# Fitting a minibinder to an acidic face of a bacterial ferredoxin

A surface rich in carboxylates poses a chemical problem for any binder. Aspartate and glutamate are well solvated, and a partner that displaces their water must repay the cost with new interactions. The target here, a bacterial 2Fe-2S cluster assembly ferredoxin, presents such a surface, interrupted by a few nonpolar and basic side chains.

Target sequence: MPKVTFKSPLAEVSADVPTGTTLLDAAEACGAQVGHSCGGVCGCSTCHIWVRKGLDSLSEQTDAEADRLDMGFDVRPYSRLSCQTELGAEDILVEITEESLTAFMDENPVLRRSLEAEGKWPLKK

Starting minibinder, 82 residues: NLEELEKQYSKEQRAFVKQVARLRNKSDERALKDLYRIRRDIDFYRREGDLESAEVYVKALRVLEQSPSPSSEVRRLIREIQ

The two are predicted to dock like this:
């Protein structure tokens, strides 16, 4: 099973998941802090992540994903929507975008308040 | 050809060659839209100082330009991307 590692300024976590698993489902399986305000239906860009290793092994980007990504923040050549991206056979390194991490904190206010109390959220500019 | 070029790269850069190769299977309207995105990606890598990744895109575009598949309008935009 391929291994997916999710990295952010706050944490690094990983999961071993079957091929065909979406990056969003992999994130949920290991507790990675990836937002998904639309529920993973390609209705927003809050699941926007950067693929730093293994990009060419992932499912091909559809036109719908590309069009939605154009509305995202800090889109890069290796940007994907995690809800639309399925694992292939290779290990994957994901960097969680600030856009997605922010959405995650808005979706999880108890965690956000706890991190704010520790001075760990929001991230420093 | 693009398949041979793809084999010269690995990881993220191979994906760029694959991205260019997919233009062969798209309508002119979609191909032009994707080419504007590729131009944006080339500009990104140049600004970041990753000239190697920008060159991967440019090389793939030159191979595609020389193939019979692009329409004249698509070929013209490919030619403008340096």
């Amino acid at each position: 099973m391929p291994k997916v590692t999710f990295k952010s300024p706050l944490a690094e976590v990983s999961a071993d998941v079957p091929t065909g698993t979406t990056l969003l489902d992999a994130a949920e399986a290991c507790g990675a802090q990836v937002g998904h305000s639309c529920g993973g239906v390609c209705g927003c860009s809050t699941c926007h992540i950067w693929v730093r290793k293994g990009l060419d092994s992932l499912s091909e980007q559809t036109d719908a994903e590309a069009d939605r990504l154009d509305m995202g923040f800090d889109v890069r050549p290796y940007s994907r929507l995690s809800c639309q991206t399925e694992l292939g056979a290779e290990d994957i390194l994901v960097e969680i975008t600030e856009e997605s991490l922010t959405a995650f904190m808005d979706e999880n206010p108890v965690l956000r308040r706890s991190l704010e109390a520790e001075g760990k959220w929001p991230l420093k500019k | 050809n693009l398949e041979e070029l793809e084999k010269q790269y690995s990881k993220e850069q191979r994906a760029f060659v694959k991205q260019v190769a997919r233009l062969r299977n798209k309508s002119d309207e979609r191909a032009l839209k994707d080419l504007y995105r590729i131009r944006r990606d080339i500009d990104f890598y140049r600004r970041e100082g990753d000239l190697e990744s920008a060159e991967v895109y440019v090389k793939a575009l030159r191979v595609l330009e020389q193939s019979p598949s692009p329409s004249s309008e698509v070929r013209r935009l490919i030619r403008e991307i340096q």

All structures and binding outcomes described here are computed predictions, not measurements. Each variant is made from, and compared with, the best design so far, called the parent sequence. Substitutions are always in the binder.

## Phe16→Tyr

Phe16, in the binder's second helix, rests against target Pro77. With tyrosine in its place, the prediction is that the design is probably a better binder.

Tyr16 keeps the proline contact and also reaches target Leu55. Bridging the two nonpolar side chains may explain the gain, which comes even though binder Glu6 now lies near the like charge of target Asp56. The substitution is carried forward.

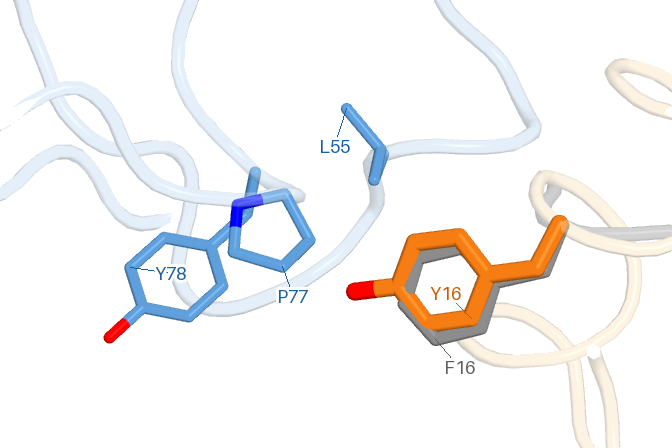
Phe16→Tyr beside target Leu55, Pro77 and Tyr78, with the old side chain gray, the new one orange and target residues blue. Dashes in these pictures mark polar contacts in a single prediction; the text counts only contacts that most of the models share.

## Arg14→Asn and Phe44→Gln

Binder Arg14, in helix 2, only grazes target Asp56, whereas Phe44, in helix 3, lies against the target loop formed by Arg76, Pro77 and Tyr78. In terms of predicted binding, changing them to asparagine and glutamine makes the variant far inferior to the parent sequence.

No reliable bound arrangement emerges. Losing the broad aromatic contact is the likelier cause, although the removal of a positive charge may contribute.

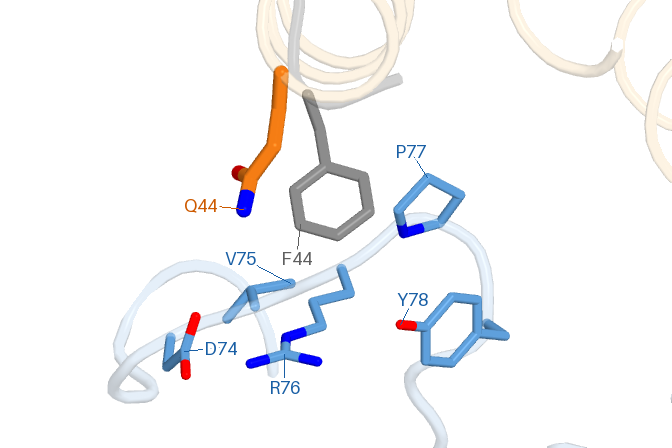
Phe44→Gln, superimposed on the parent pose, with target Asp74, Val75, Arg76, Pro77 and Tyr78.

## Lys11→Arg and Glu12→Lys

In helix 2, Lys11 forms a salt bridge with target Glu90, while Glu12 touches target Lys53 and hydrogen-bonds to the backbone of Gly54. In the modelled complex, the variant with Arg11 and Lys12 binds less favorably than the parent sequence.

Arg11 pairs with target Asp56 and Glu90, and Lys12 makes a backbone hydrogen bond to Asp56. However, the Glu12 contacts disappear, and binder Ala15 leaves target Leu55 and Asp56. Added positive charge apparently cannot offset the altered seating of the helix.

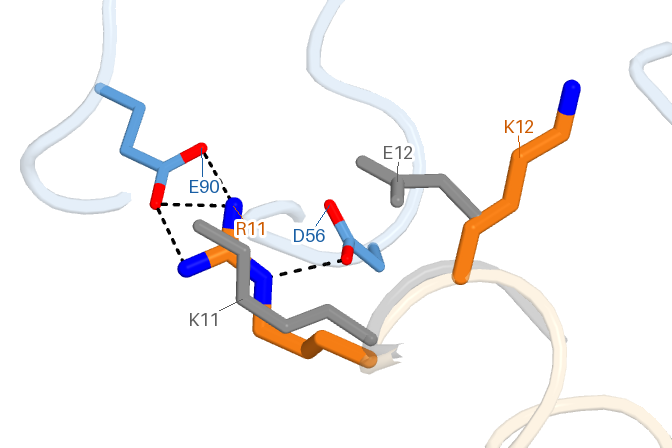
Lys11→Arg and Glu12→Lys near target Asp56 and Glu90, with the parent binder superimposed on the variant's pose.

## Glu12→Ser and Arg22→Gln

This variant neutralizes two helix 2 residues: Glu12, which meets target Lys53 and Gly54, and Arg22, which pairs with target Glu60. With the binder so modified, its predicted affinity falls.

Ser12 merely brushes target Leu55, and Gln22 offers Glu60 a hydrogen bond in place of a salt bridge. Binder Lys18 also loses its hold on target Asp56. The loss of ion pairs plausibly matters, but neither substitution can be blamed alone.

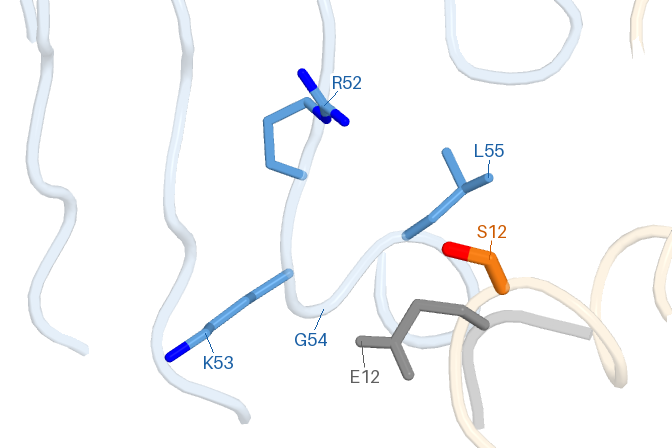
Glu12→Ser beside target Arg52, Lys53, Gly54 and Leu55.

## Arg30→Trp and Arg40→Tyr

On helix 3, Arg30 forms salt bridges with target Asp63 and Asp67, while Arg40 pairs with target Asp70 and touches Val75. When binding is computed for the two aromatic replacements, they hurt it severely.

The variant cannot be placed on the target with confidence. Aromatic rings supply bulk but no positive charge, so they presumably leave this row of aspartates poorly compensated.

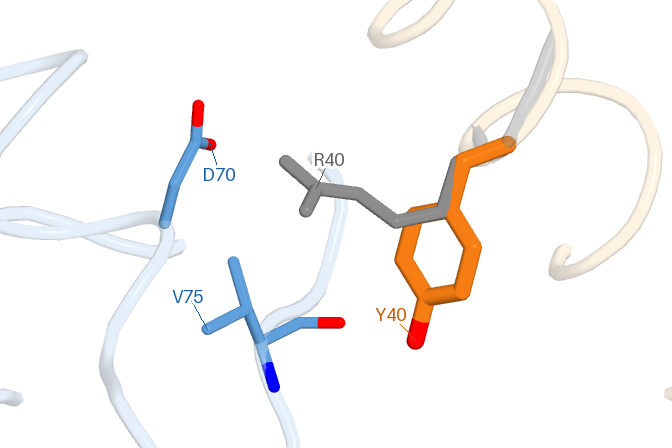
Arg40→Tyr, overlaid on the parent pose, with target Asp70 and Val75.

## Glu12→Thr and Phe44→Met

Threonine replaces the glutamate that contacts target Lys53 and Gly54, and methionine replaces the ring covering target Arg76, Pro77 and Tyr78. Note that the pair greatly weakens predicted affinity.

There is no dependable complex to inspect. Methionine is nonpolar but flexible and may be a poor substitute for a flat ring, although the loss of Glu12 could also be costly.

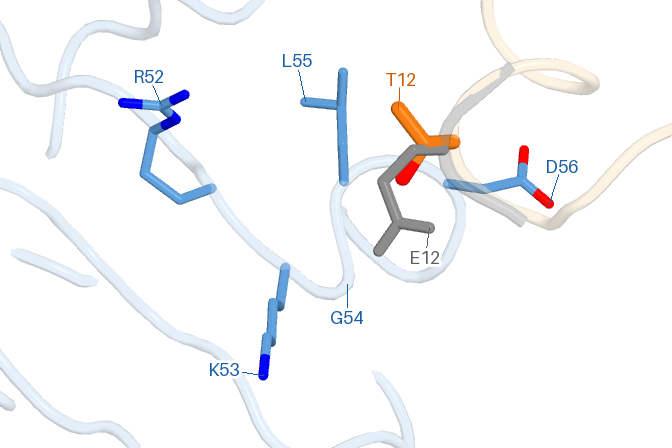
Glu12→Thr, placed on the parent pose, with target Arg52 through Asp56.

## Ala15→Val and Tyr45→Phe

Ala15, in helix 2, sits against target Leu55 and Asp56, and Tyr45, in helix 3, against target Pro77 and Tyr78. With valine and phenylalanine at these positions, the modelled design is probably a better binder.

Val15 keeps the same partners, Phe45 retains only Pro77, and binder Tyr16 loses its contact with target Leu55. The benefit may come from a more nonpolar interface, or from binder Glu6 no longer lying near target Asp56. Both substitutions enter the parent sequence, their separate contributions unknown.

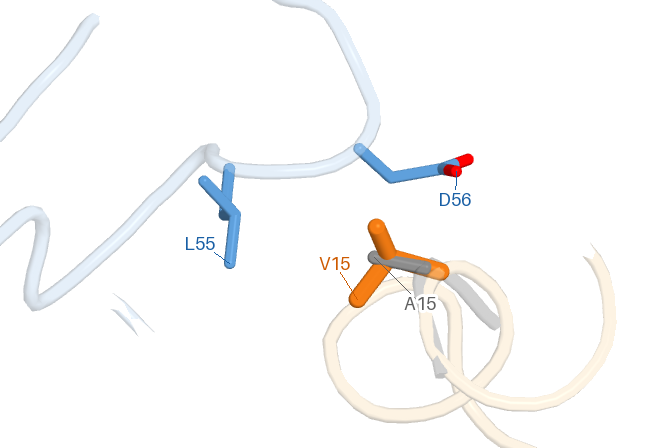
Ala15→Val with target Leu55 and Asp56.

## Val15→Arg

The newly installed Val15 touches both Leu55 and Asp56 of the target. In terms of predicted binding, arginine here makes the variant inferior to the parent sequence.

Arg15 stays against Leu55 and gains a salt bridge to Asp56. Meanwhile binder Glu12 loses its hydrogen bond to target Gly54, binder Tyr16 parts from target Pro77, and binder Lys18 no longer packs against Asp56. The long side chain seems to gain an ion pair at the expense of its neighbors' fit.

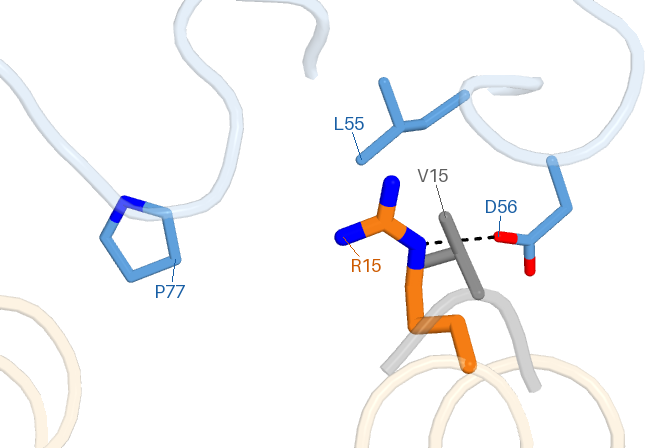
Val15→Arg with target Leu55, Asp56 and Pro77.

## Lys18→Arg and Phe45→Leu

Lys18, in helix 2, forms a salt bridge with target Asp56, and Phe45 rests on target Pro77. In the computed complex, the variant carrying Arg18 and Leu45 binds far less favorably than the parent sequence.

Its position on the target is uncertain. Because arginine preserves the charge, suspicion falls on the missing ring, but a double substitution cannot settle the matter.

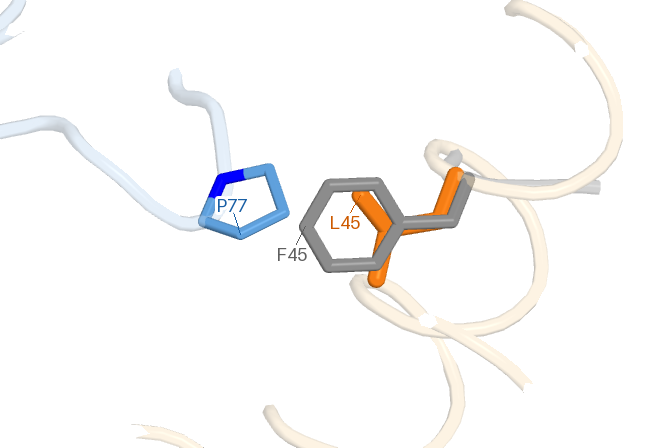
Phe45→Leu, superimposed on the parent pose, with target Pro77.

## Tyr16→His and Ala31→Val

Binder Tyr16 contacts target Pro77, whereas Ala31, in helix 3, has no consistent target partner. When they become histidine and valine, the binder's predicted affinity falls.

Neither new residue holds a contact. Binder Lys11 gains packing against target Asp56, but binder Val15 and Lys18 lose theirs, and the hydrogen bond to target Gly54 disappears. A smaller, more polar ring may anchor helix 2 less well, though an indirect effect of Val31 remains possible.

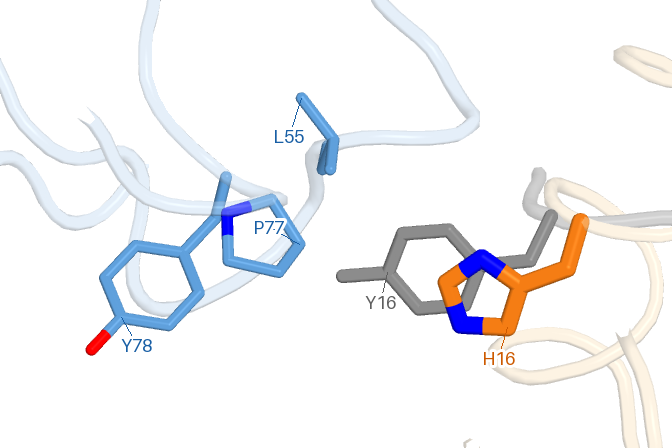
Tyr16→His with target Leu55, Pro77 and Tyr78.

## Lys18→His and Phe45→Val

Histidine replaces the lysine paired with target Asp56, and valine replaces the phenylalanine on target Pro77. Evaluated computationally, the combination hurts binding badly.

No trustworthy binding geometry is found. Histidine is mostly uncharged at neutral pH and valine has a short reach, so both interactions may suffer.

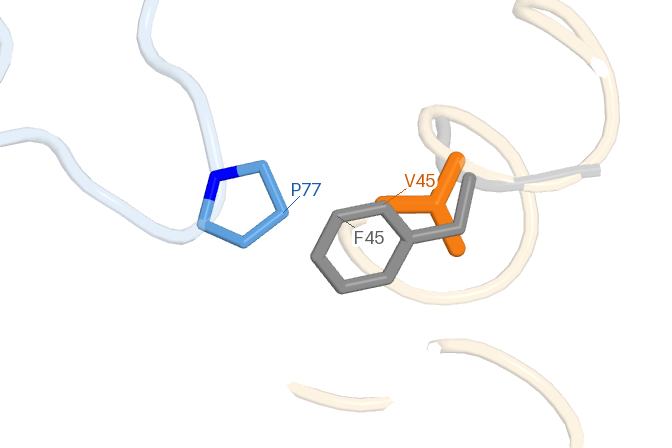
Phe45→Val, overlaid on the parent pose, with target Pro77.

## Phe45→Ile

Here Phe45, the helix 3 partner of target Pro77, is changed alone. Isoleucine greatly weakens the expected affinity for the target.

The bound arrangement is again unresolved, but this time the loss traces to one position. Isoleucine is strongly hydrophobic, which suggests that shape matters here as well as nonpolar character.

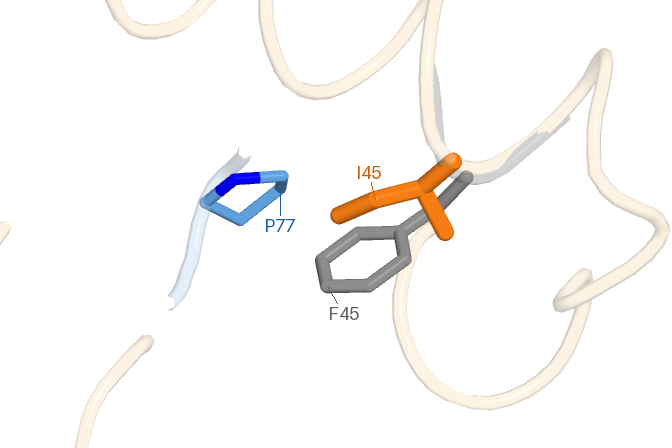
Phe45→Ile, placed on the parent pose, with target Pro77.

## Phe45→Met

Methionine, unbranched and flexible, now replaces the same ring against target Pro77. By prediction, this variant is probably a much worse binder.

It too lacks a credible docked position, so branching alone cannot explain the pattern. Aromatic faces interact favorably with the ring C–H groups of proline, which may be why tyrosine and phenylalanine serve at position 45 while every aliphatic replacement tried accompanies a large loss.

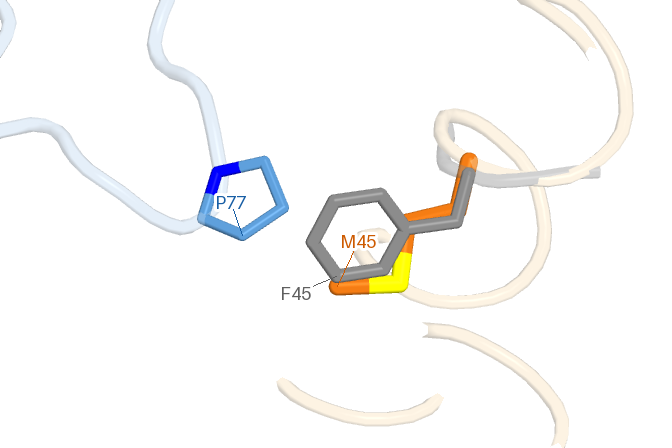
Phe45→Met, superimposed on the parent pose, with target Pro77.

## Asp41→Asn and Pro70→Leu

Asp41, in helix 3, touches target Pro77, while the binder's Pro70 lies in a loop with no lasting target contact. In terms of predicted binding, asparagine and leucine at these positions make the variant superior to the parent sequence.

Asn41 still touches Pro77 and Leu70 gains no partner, so the contacts do not explain the improvement. Removing a negative charge that faces an acidic protein could help, as could a change in the binder's loop. Both substitutions are carried forward.

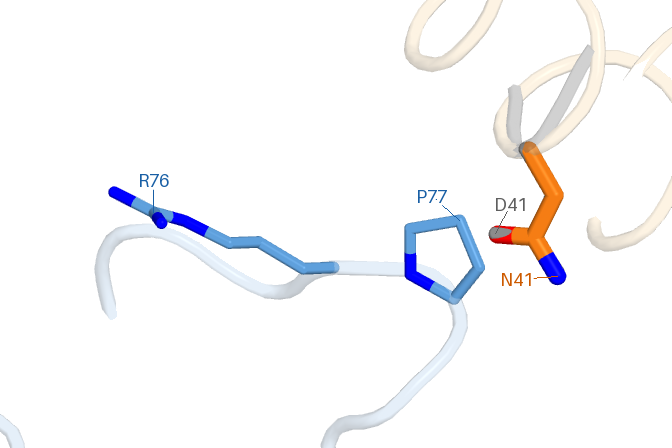
Asp41→Asn with target Arg76 and Pro77.

## Lys11→Pro and Ser53→Asn

Binder Lys11 pairs with target Glu90, and binder Ser53, in helix 4, makes no persistent contact with the target. With proline and asparagine substituted, predicted affinity holds steady.

Pro11 only skims target Asp56, and Asn53 remains unengaged. The Glu90 salt bridge therefore appears dispensable, as solvent-exposed ion pairs often are. The parent sequence is retained.

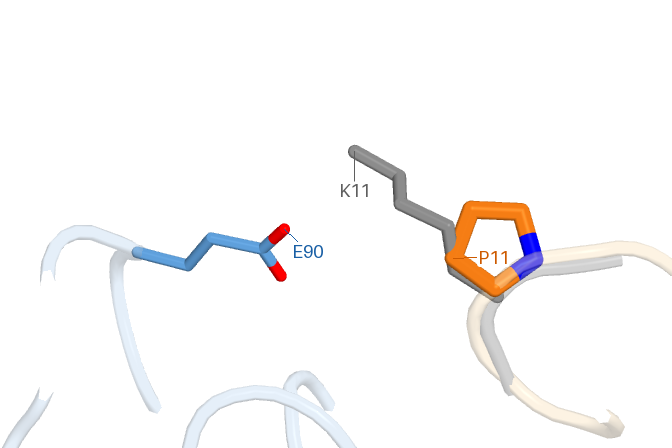
Lys11→Pro with target Glu90.

## Glu12→Pro

Binder Glu12, which lies against target Lys53 and hydrogen-bonds to the Gly54 backbone, is now replaced on its own. When binding is computed, proline hurts it.

Both contacts vanish, and Pro12 makes only a glancing contact with target Asp56, against which binder Lys11 now packs. Proline may disturb the helix, but every variant lacking Glu12 fares worse, so the lost glutamate contacts offer the more general explanation.

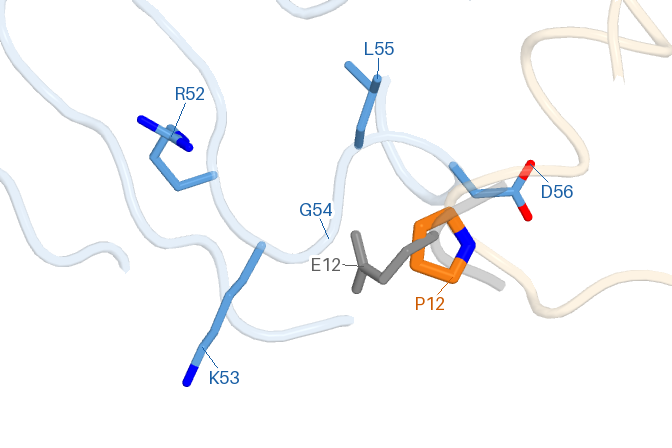
Glu12→Pro with target Arg52 through Asp56.

## Arg37→Tyr

Arg37, in helix 3, lies across target Ala66 and Asp70 and forms salt bridges with Asp67 and Asp70. Tyrosine at this position sharply weakens predicted affinity.

Tyr37 retains only the packing against Asp70. A guanidinium group can engage two neighboring carboxylates at once, and a neutral phenol apparently cannot take over that role.

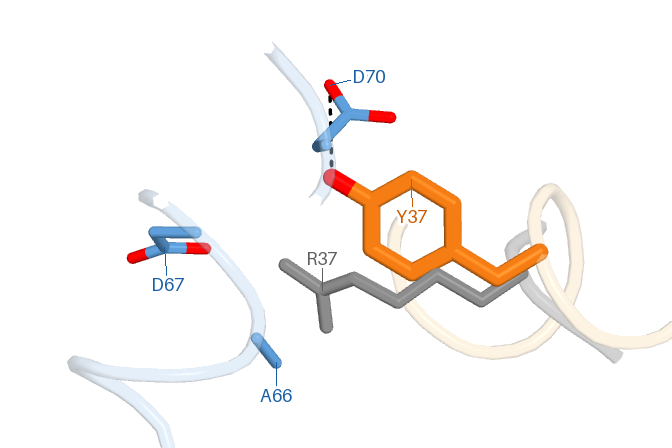
Arg37→Tyr with target Ala66, Asp67 and Asp70.

## Tyr16→Val and Phe44→Leu

Two binder rings become aliphatic: Tyr16, on target Pro77, and Phe44, on target Arg76, Pro77 and Tyr78. In the modelled complex, this variant binds far less favorably than the parent sequence.

Val16 makes no stable contact, and Leu44 reaches only Pro77. Binder Glu48 gains a salt bridge to target Arg76 and a hydrogen bond to Tyr78, but the binder's Glu12 contacts and Lys18 salt bridge are lost. The smaller side chains probably cover the loop too poorly to keep helix 2 seated, though their effects cannot be separated.

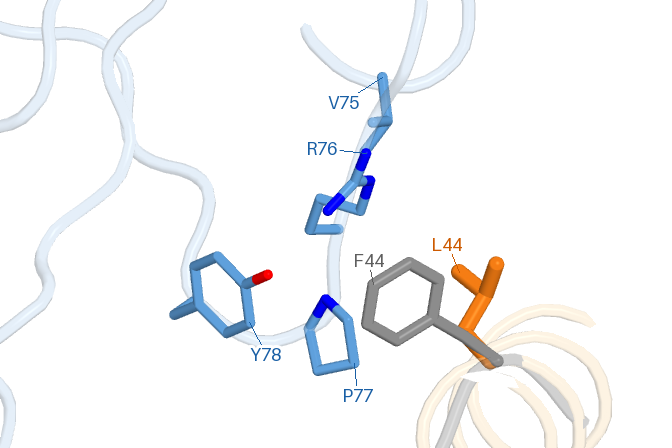
Phe44→Leu with target Val75, Arg76, Pro77 and Tyr78.

## Glu4→Arg and Gln13→Ala

Neither Glu4, in the binder's helix 1, nor Gln13, in helix 2, engages the target consistently. The prediction for arginine and alanine here is a probably neutral change.

Neither new residue finds a partner, although binder Val15 gains a backbone hydrogen bond to target Asp56. Positive charge away from the interface seems to offer little, and the parent sequence stands.

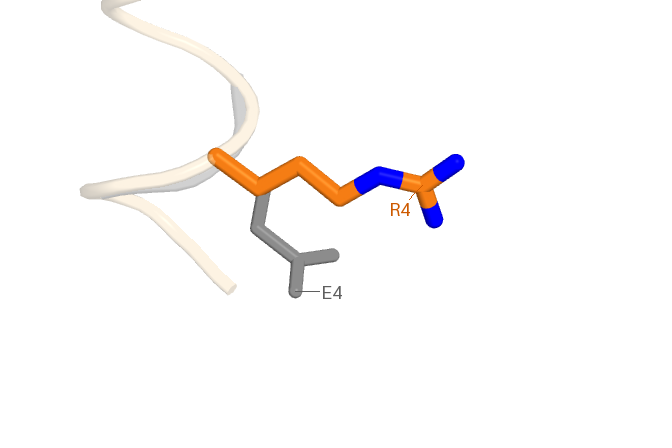
Glu4→Arg, with no target residue near enough to be drawn.

## What this target wants from a binder

The best design carries Ala15→Val, Phe16→Tyr, Asp41→Asn, Tyr45→Phe and Pro70→Leu, and is predicted to bind far better than the starting minibinder.

Final sequence: NLEELEKQYSKEQRVYVKQVARLRNKSDERALKDLYRIRRNIDFFRREGDLESAEVYVKALRVLEQSPSLSSEVRRLIREIQ

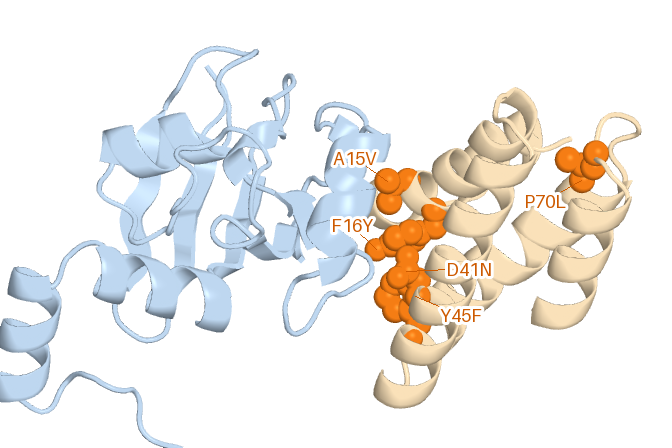
The final complex, with the target pale blue, the binder pale orange and side chains that differ from the start as orange spheres.

The predictions favor positive charges placed directly opposite the target's carboxylates. Binder Lys18 meets target Asp56, binder Arg22 meets target Glu60, and binder Lys26, Arg30, Arg37 and Arg40 line the target's Asp63, Asp67 and Asp70. The evidence is clearest for Arg37, the only one of these changed alone.

Around target Pro77, they favor aromatic rings at binder positions 16, 44 and 45, with the strongest case at 45. Neutral Asn41 and compact, nonpolar Val15 also suit the site, although each arrives with a second substitution. Binder Glu12 is worth keeping despite the target's acidity, since its local partners are a lysine and the backbone.

The changes to avoid, by these predictions, are exchanging interface arginines for neutral residues, replacing the rings with aliphatic or small polar side chains, and introducing a new salt bridge that displaces neighboring contacts.